Target, rebeccamycin O-methyltransferase from Flavobacteriales: MDTEKLKILASQLKNPHGEKGLQVAEMMYQTNLSMIKHALQYLDIADGDTVLEIGYGNGKHIPLLFEKTPSILYQGLEISPLMYEQAIIENKRQILNQLVGLQLYNGRDIPFSETFFDRIFTVNTIYFWEFPELFLKELYRVLKLGGRLIISFIEESFMEKMPFTNFGFTYYNKNKINRLLKEIPFEMVDYQTEKENIKSKMGEWVEREFSTVSLIKNKE

Starting minibinder, 64 residues: MEETREEKIERLRREITELQIMMFDVAQGFAYSDLDDDEENGELLEDLAKEYEEKKKELEEALS

The site combines a hydrophobic surface, including target M27, M28, F128, F158, M162, F164 and F167, with charged residues such as target R108, E130 and K201. The binder engages it mainly through helix 1, supported by a loop and helix 2. None of these binders has been made or assayed; all structures and binding outcomes are computed. Each step modifies the incumbent, the best design so far, and substitutions are carried forward only when they improve on it. Residues belong to the binder unless labelled as the target's.

R14Y in helix 1, compared with the starting design, produces equivalent predicted binding. The arginine only grazes target I79, whereas the tyrosine rests against target I79 and P81. The added contact brings no evident benefit.

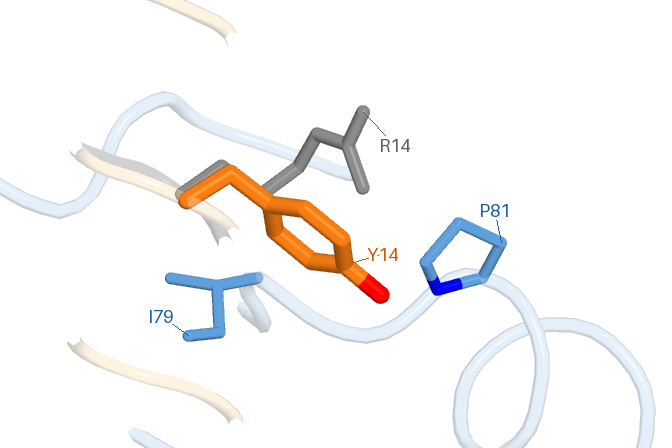
R14Y, with the old side chain in gray, the new one in orange, and target I79 and P81 in blue. Throughout, dashed lines are the polar contacts of just the one model drawn; only those that persist from model to model count as bonds in the text.

On this prediction, Y32F would make binding no different. Near the end of helix 1, the ring leaves target M27 for target F158, M162 and I198, apparently trading one hydrophobic environment for a comparable one.

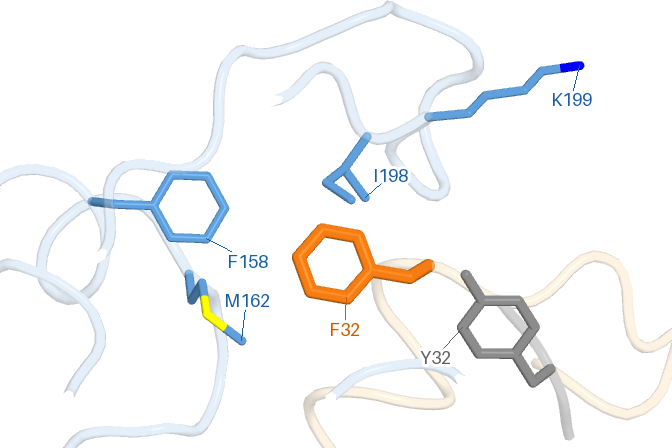
Y32F with target F158, M162, I198 and K199, the old binder overlaid on the new pose.

For E10Y, the computed binding outlook is negative. This helix 1 glutamate forms a salt bridge with target R108; the tyrosine instead lies against target N106, and the pose shifts. Losing the charge pair is a plausible cause, although the shift may also contribute.

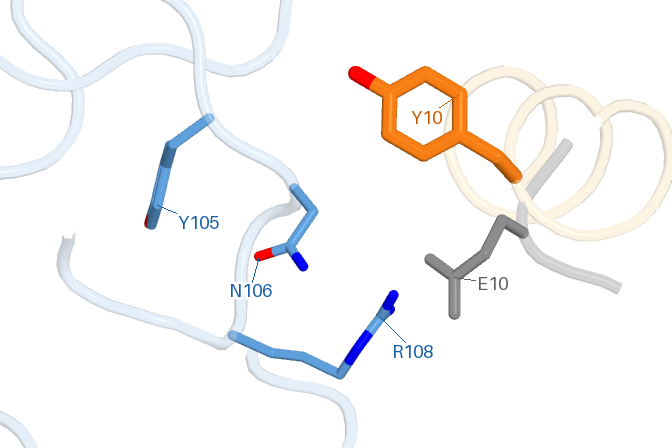
E10Y with target Y105, N106 and R108.

Variant Q28M is modelled as an improved binder and becomes the incumbent. The helix 1 glutamine contacts target M162 alone, while the methionine also reaches target M28, I154 and F158. A flexible nonpolar side chain probably suits this hydrophobic patch better than an amide, which is costly to bury without hydrogen-bond partners.

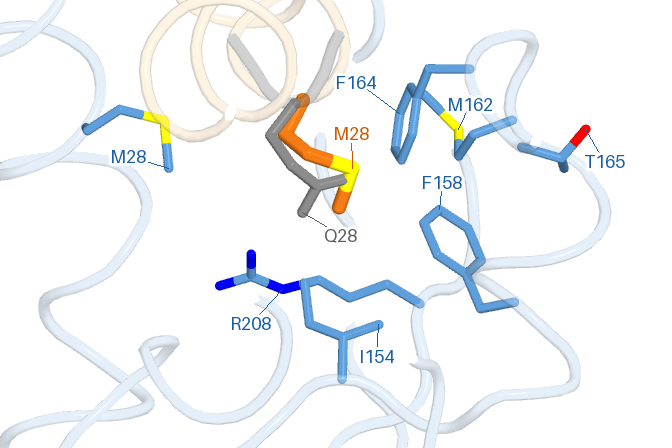
Q28M among target residues including M28, I154, F158 and M162.

T17V/Q20M/L35V, compared with the incumbent, produces equivalent predicted binding. In helix 1, V17 keeps the contact with target I79, and M20 stays against target F128 and F169 but loses the glutamine's hydrogen bonds to the backbone of target F167 and G168. Y52 gains a bond to the target G168 backbone, perhaps compensating. In the loop, position 35 retains its backbone hydrogen bond to target K201.

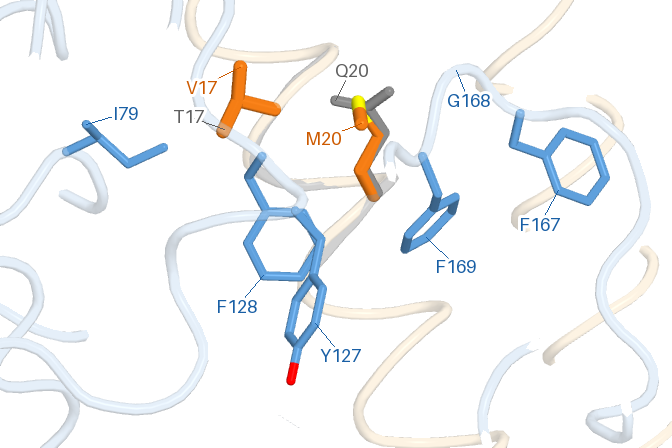
T17V and Q20M with target I79, F128, F167, G168 and F169.

By prediction, L44Y would leave binding unchanged. The helix 2 tyrosine preserves the leucine's contact with target K20 and adds packing and a hydrogen bond with target H17. Losses elsewhere may offset this, as M22 leaves target K20 and F24 leaves target F164.

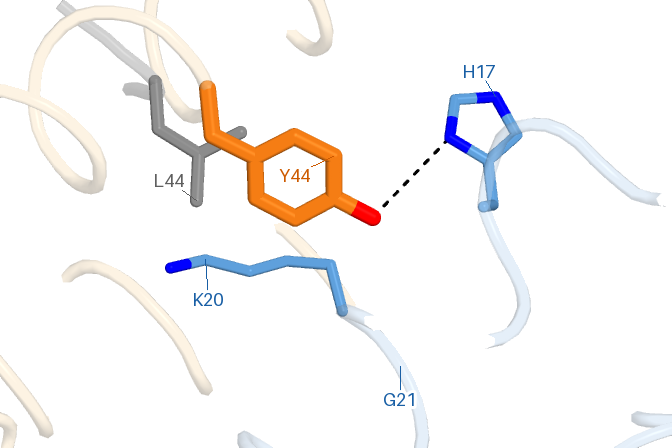
L44Y with target H17, K20 and G21.

The computed binding outlook for S33G is positive, and the substitution is kept. The loop serine sits against target M27, whereas the glycine makes a main-chain hydrogen bond with the backbone of target K201. Neighbouring D34 picks up target M27 and a hydrogen bond to target T31, although M28 loses target I154 and D38 no longer packs against target K201. Glycine's conformational freedom may let the loop settle more favorably.

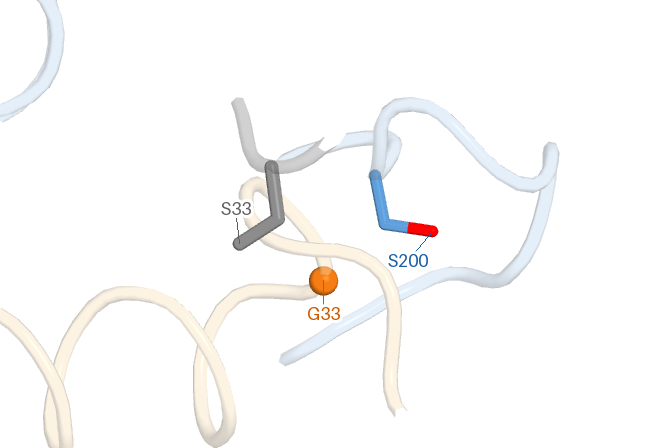
S33G with target S200, the old binder overlaid on the new pose.

Variant L44Y, now on the G33 background, is modelled as equivalent to the incumbent. The tyrosine again contacts target H17 and K20, this time without the hydrogen bond. V26 gains target V24, but M22 loses target K20 and G21, and A49 loses target F167.

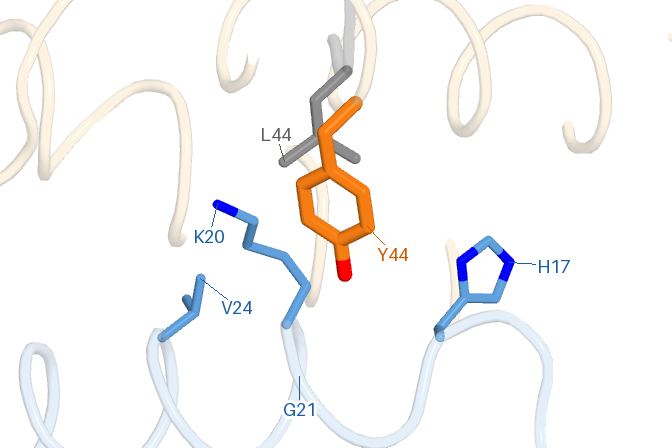
L44Y with target H17, K20, G21 and V24.

R13H in helix 1 produces looser predicted binding than the incumbent. The arginine forms a salt bridge with target E130 despite lying near the positive charge of target R108. Histidine, shorter and mostly neutral, offers target E130 only a hydrogen bond, suggesting that the salt bridge is worth more than relief from the repulsion. Target F164 also exchanges contact with binder M28 for binder L45.

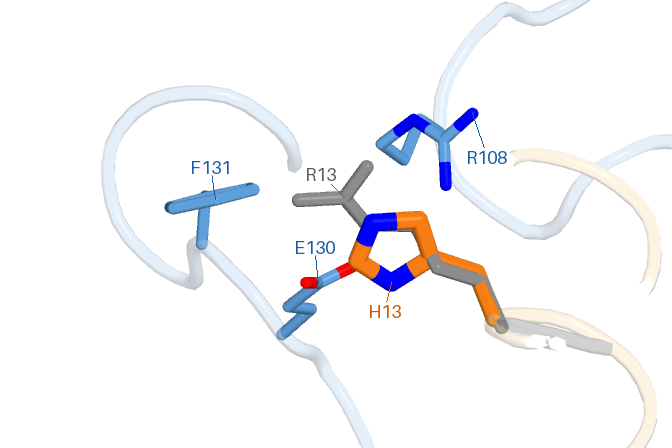
R13H with target R108, E130 and F131.

On this prediction, R13N/L48G would weaken binding. The asparagine scarcely reaches target R108 or E130, and the helix 2 glycine gives up the leucine's contact with target H17. Q20 also loses its bond to the target G168 backbone, and M22 and M28 lose some packing. The missing salt bridge fits the R13H result, but the two substitutions are not separated here.

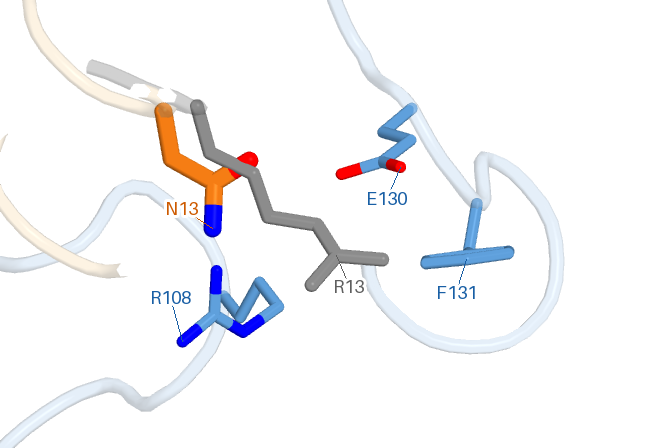
R13N with target R108, E130 and F131.

For E18D/I21L/G33K, the predicted binding outlook is negative. The conservative helix 1 changes keep their partners, target S80 for D18 and target I79 and F128 for L21. In the loop, K33 replaces the backbone bond to target K201 with bonds to target S200 and M202, and lies along target M202, E204 and V206. D34 gains a contact, while M22, M28 and L35 lose packing. The loop rearrangement may be responsible, though no substitution is isolated.

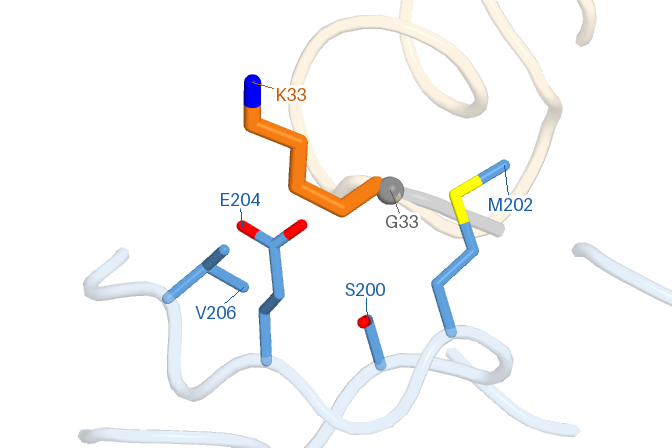
G33K with target S200, M202, E204 and V206.

Variant D25G/V26L/Y52H matches the incumbent in modelled binding. In helix 1, G25 largely withdraws from target V24 and M28, while L26 takes up the former and F24 the latter. In helix 2, H52 loses the tyrosine's packing and hydrogen bond at target F167. E18 and Q20 also lose hydrogen bonds, which new packing by M28 and Y32 may help to balance.

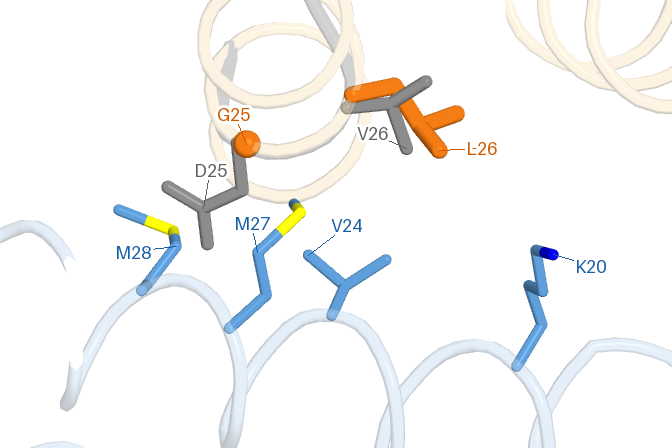
D25G and V26L with target K20, V24, M27 and M28.

E18I/D34L produces tighter predicted binding than the incumbent, and both substitutions are carried forward. In helix 1, I18 remains against target S80 without the glutamate's hydrogen bond. In the loop, L34 keeps target M27 and exchanges a hydrogen bond to target T31 for contact with target S200. R14 gains bonds to the backbone of target I79 and Y105, and R13 packs against target R108, while I21 leaves target I79. Replacing carboxylates with nonpolar groups may lower the cost of shedding water, but the gain belongs to the pair.

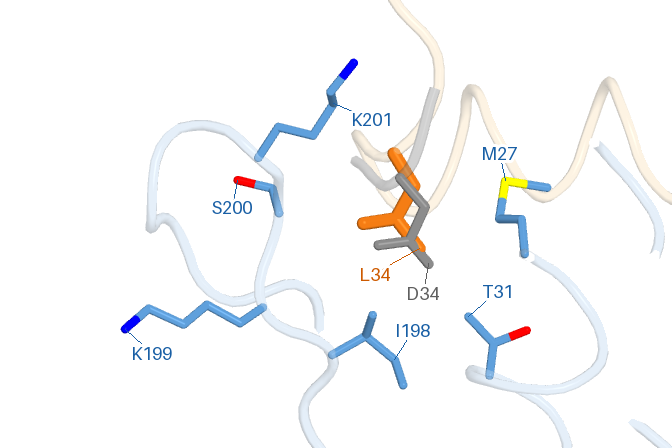
D34L among target residues including M27, T31 and S200.

R14V/L44Y/L48H is predicted to strengthen binding and gives a new incumbent. V14 forgoes the arginine's hydrogen bonds and fits against target I79 and N106, while R13 gains target F131. In helix 2, Y44 contacts target K20 but not target H17, and H48 has no stable partner where the leucine touched target H17. These contacts do not readily explain the gain. L44Y alone is neutral on earlier backgrounds, which hints at the other substitutions or the combination.

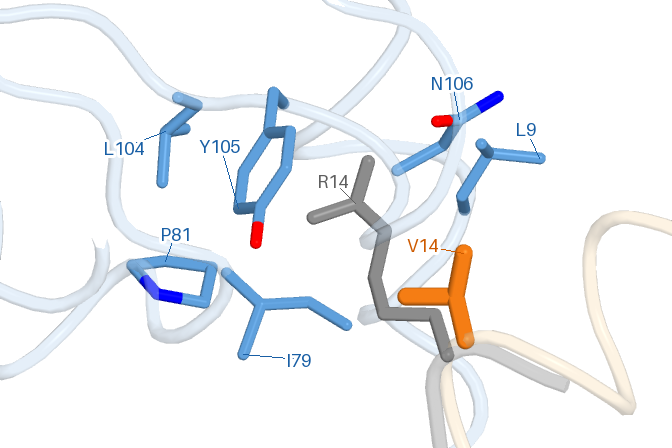
R14V among target residues including I79, Y105 and N106.

The computed binding outlook for R13M/I21F/E51Y is negative. M13 stays against target R108 and F131 but cannot form the salt bridge with target E130. F21 adds target I79 and T125 to its contact with target F128, and position 51 in helix 2 remains peripheral. V26 gains target V24, and L45 loses target F164. The lost salt bridge is again a likely contributor, though the accompanying substitutions may share the cost.

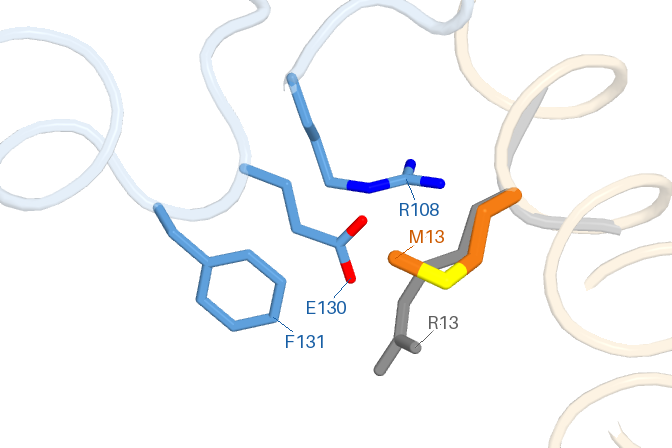
R13M with target R108, E130 and F131.

Variant E15N is predicted to bind as well as the incumbent, which is retained. Both side chains at this helix 1 position rest against target L13, so the charge appears dispensable.

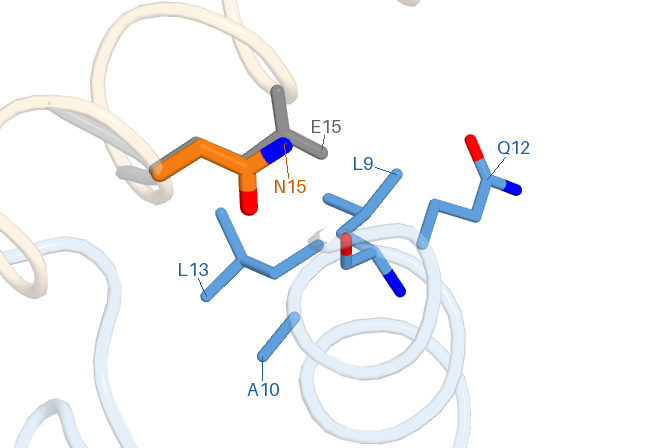
E15N with target L9, A10, Q12 and L13.

The best design overall carries R14V/E18I/Q28M/S33G/D34L/L44Y/L48H. Its predicted binding is far better than that of the start, and its interface is modelled with confidence.

Final sequence: MEETREEKIERLRVEITILQIMMFDVAMGFAYGLLDDDEENGEYLEDHAKEYEEKKKELEEALS

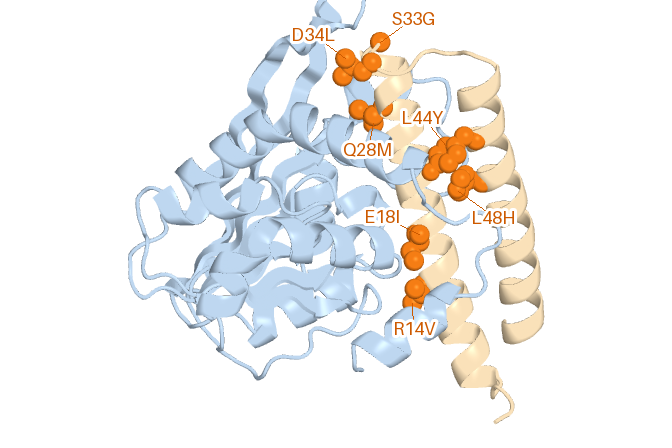
The final complex, with the target in pale blue, the binder in pale orange, and side chains that differ from the start as orange spheres.

Against this target, the predictions favor a largely hydrophobic helix 1 face. Q20, I21 and F24 meet target F128, M23 meets target F167, and A27 and F30 meet target F164, with support from L45, A49 and Y52 in helix 2. Single substitutions support methionine at position 28, against target M28, F158 and M162, and glycine at position 33, whose backbone pairs with target K201. They also support arginine at position 13, opposite target E130, and glutamate over tyrosine at position 10, which ends up hydrogen-bonded to target N106. Aliphatic side chains at positions 14, 18 and 34 are favored only as parts of combinations, as are Y44 and H48.

The predictions argue against removing the positive charge at position 13 and, less certainly, against lysine at position 33. They give no reason to add aromatic bulk merely for more contact, since tyrosine alone at position 14 or 44 leaves expected binding unchanged.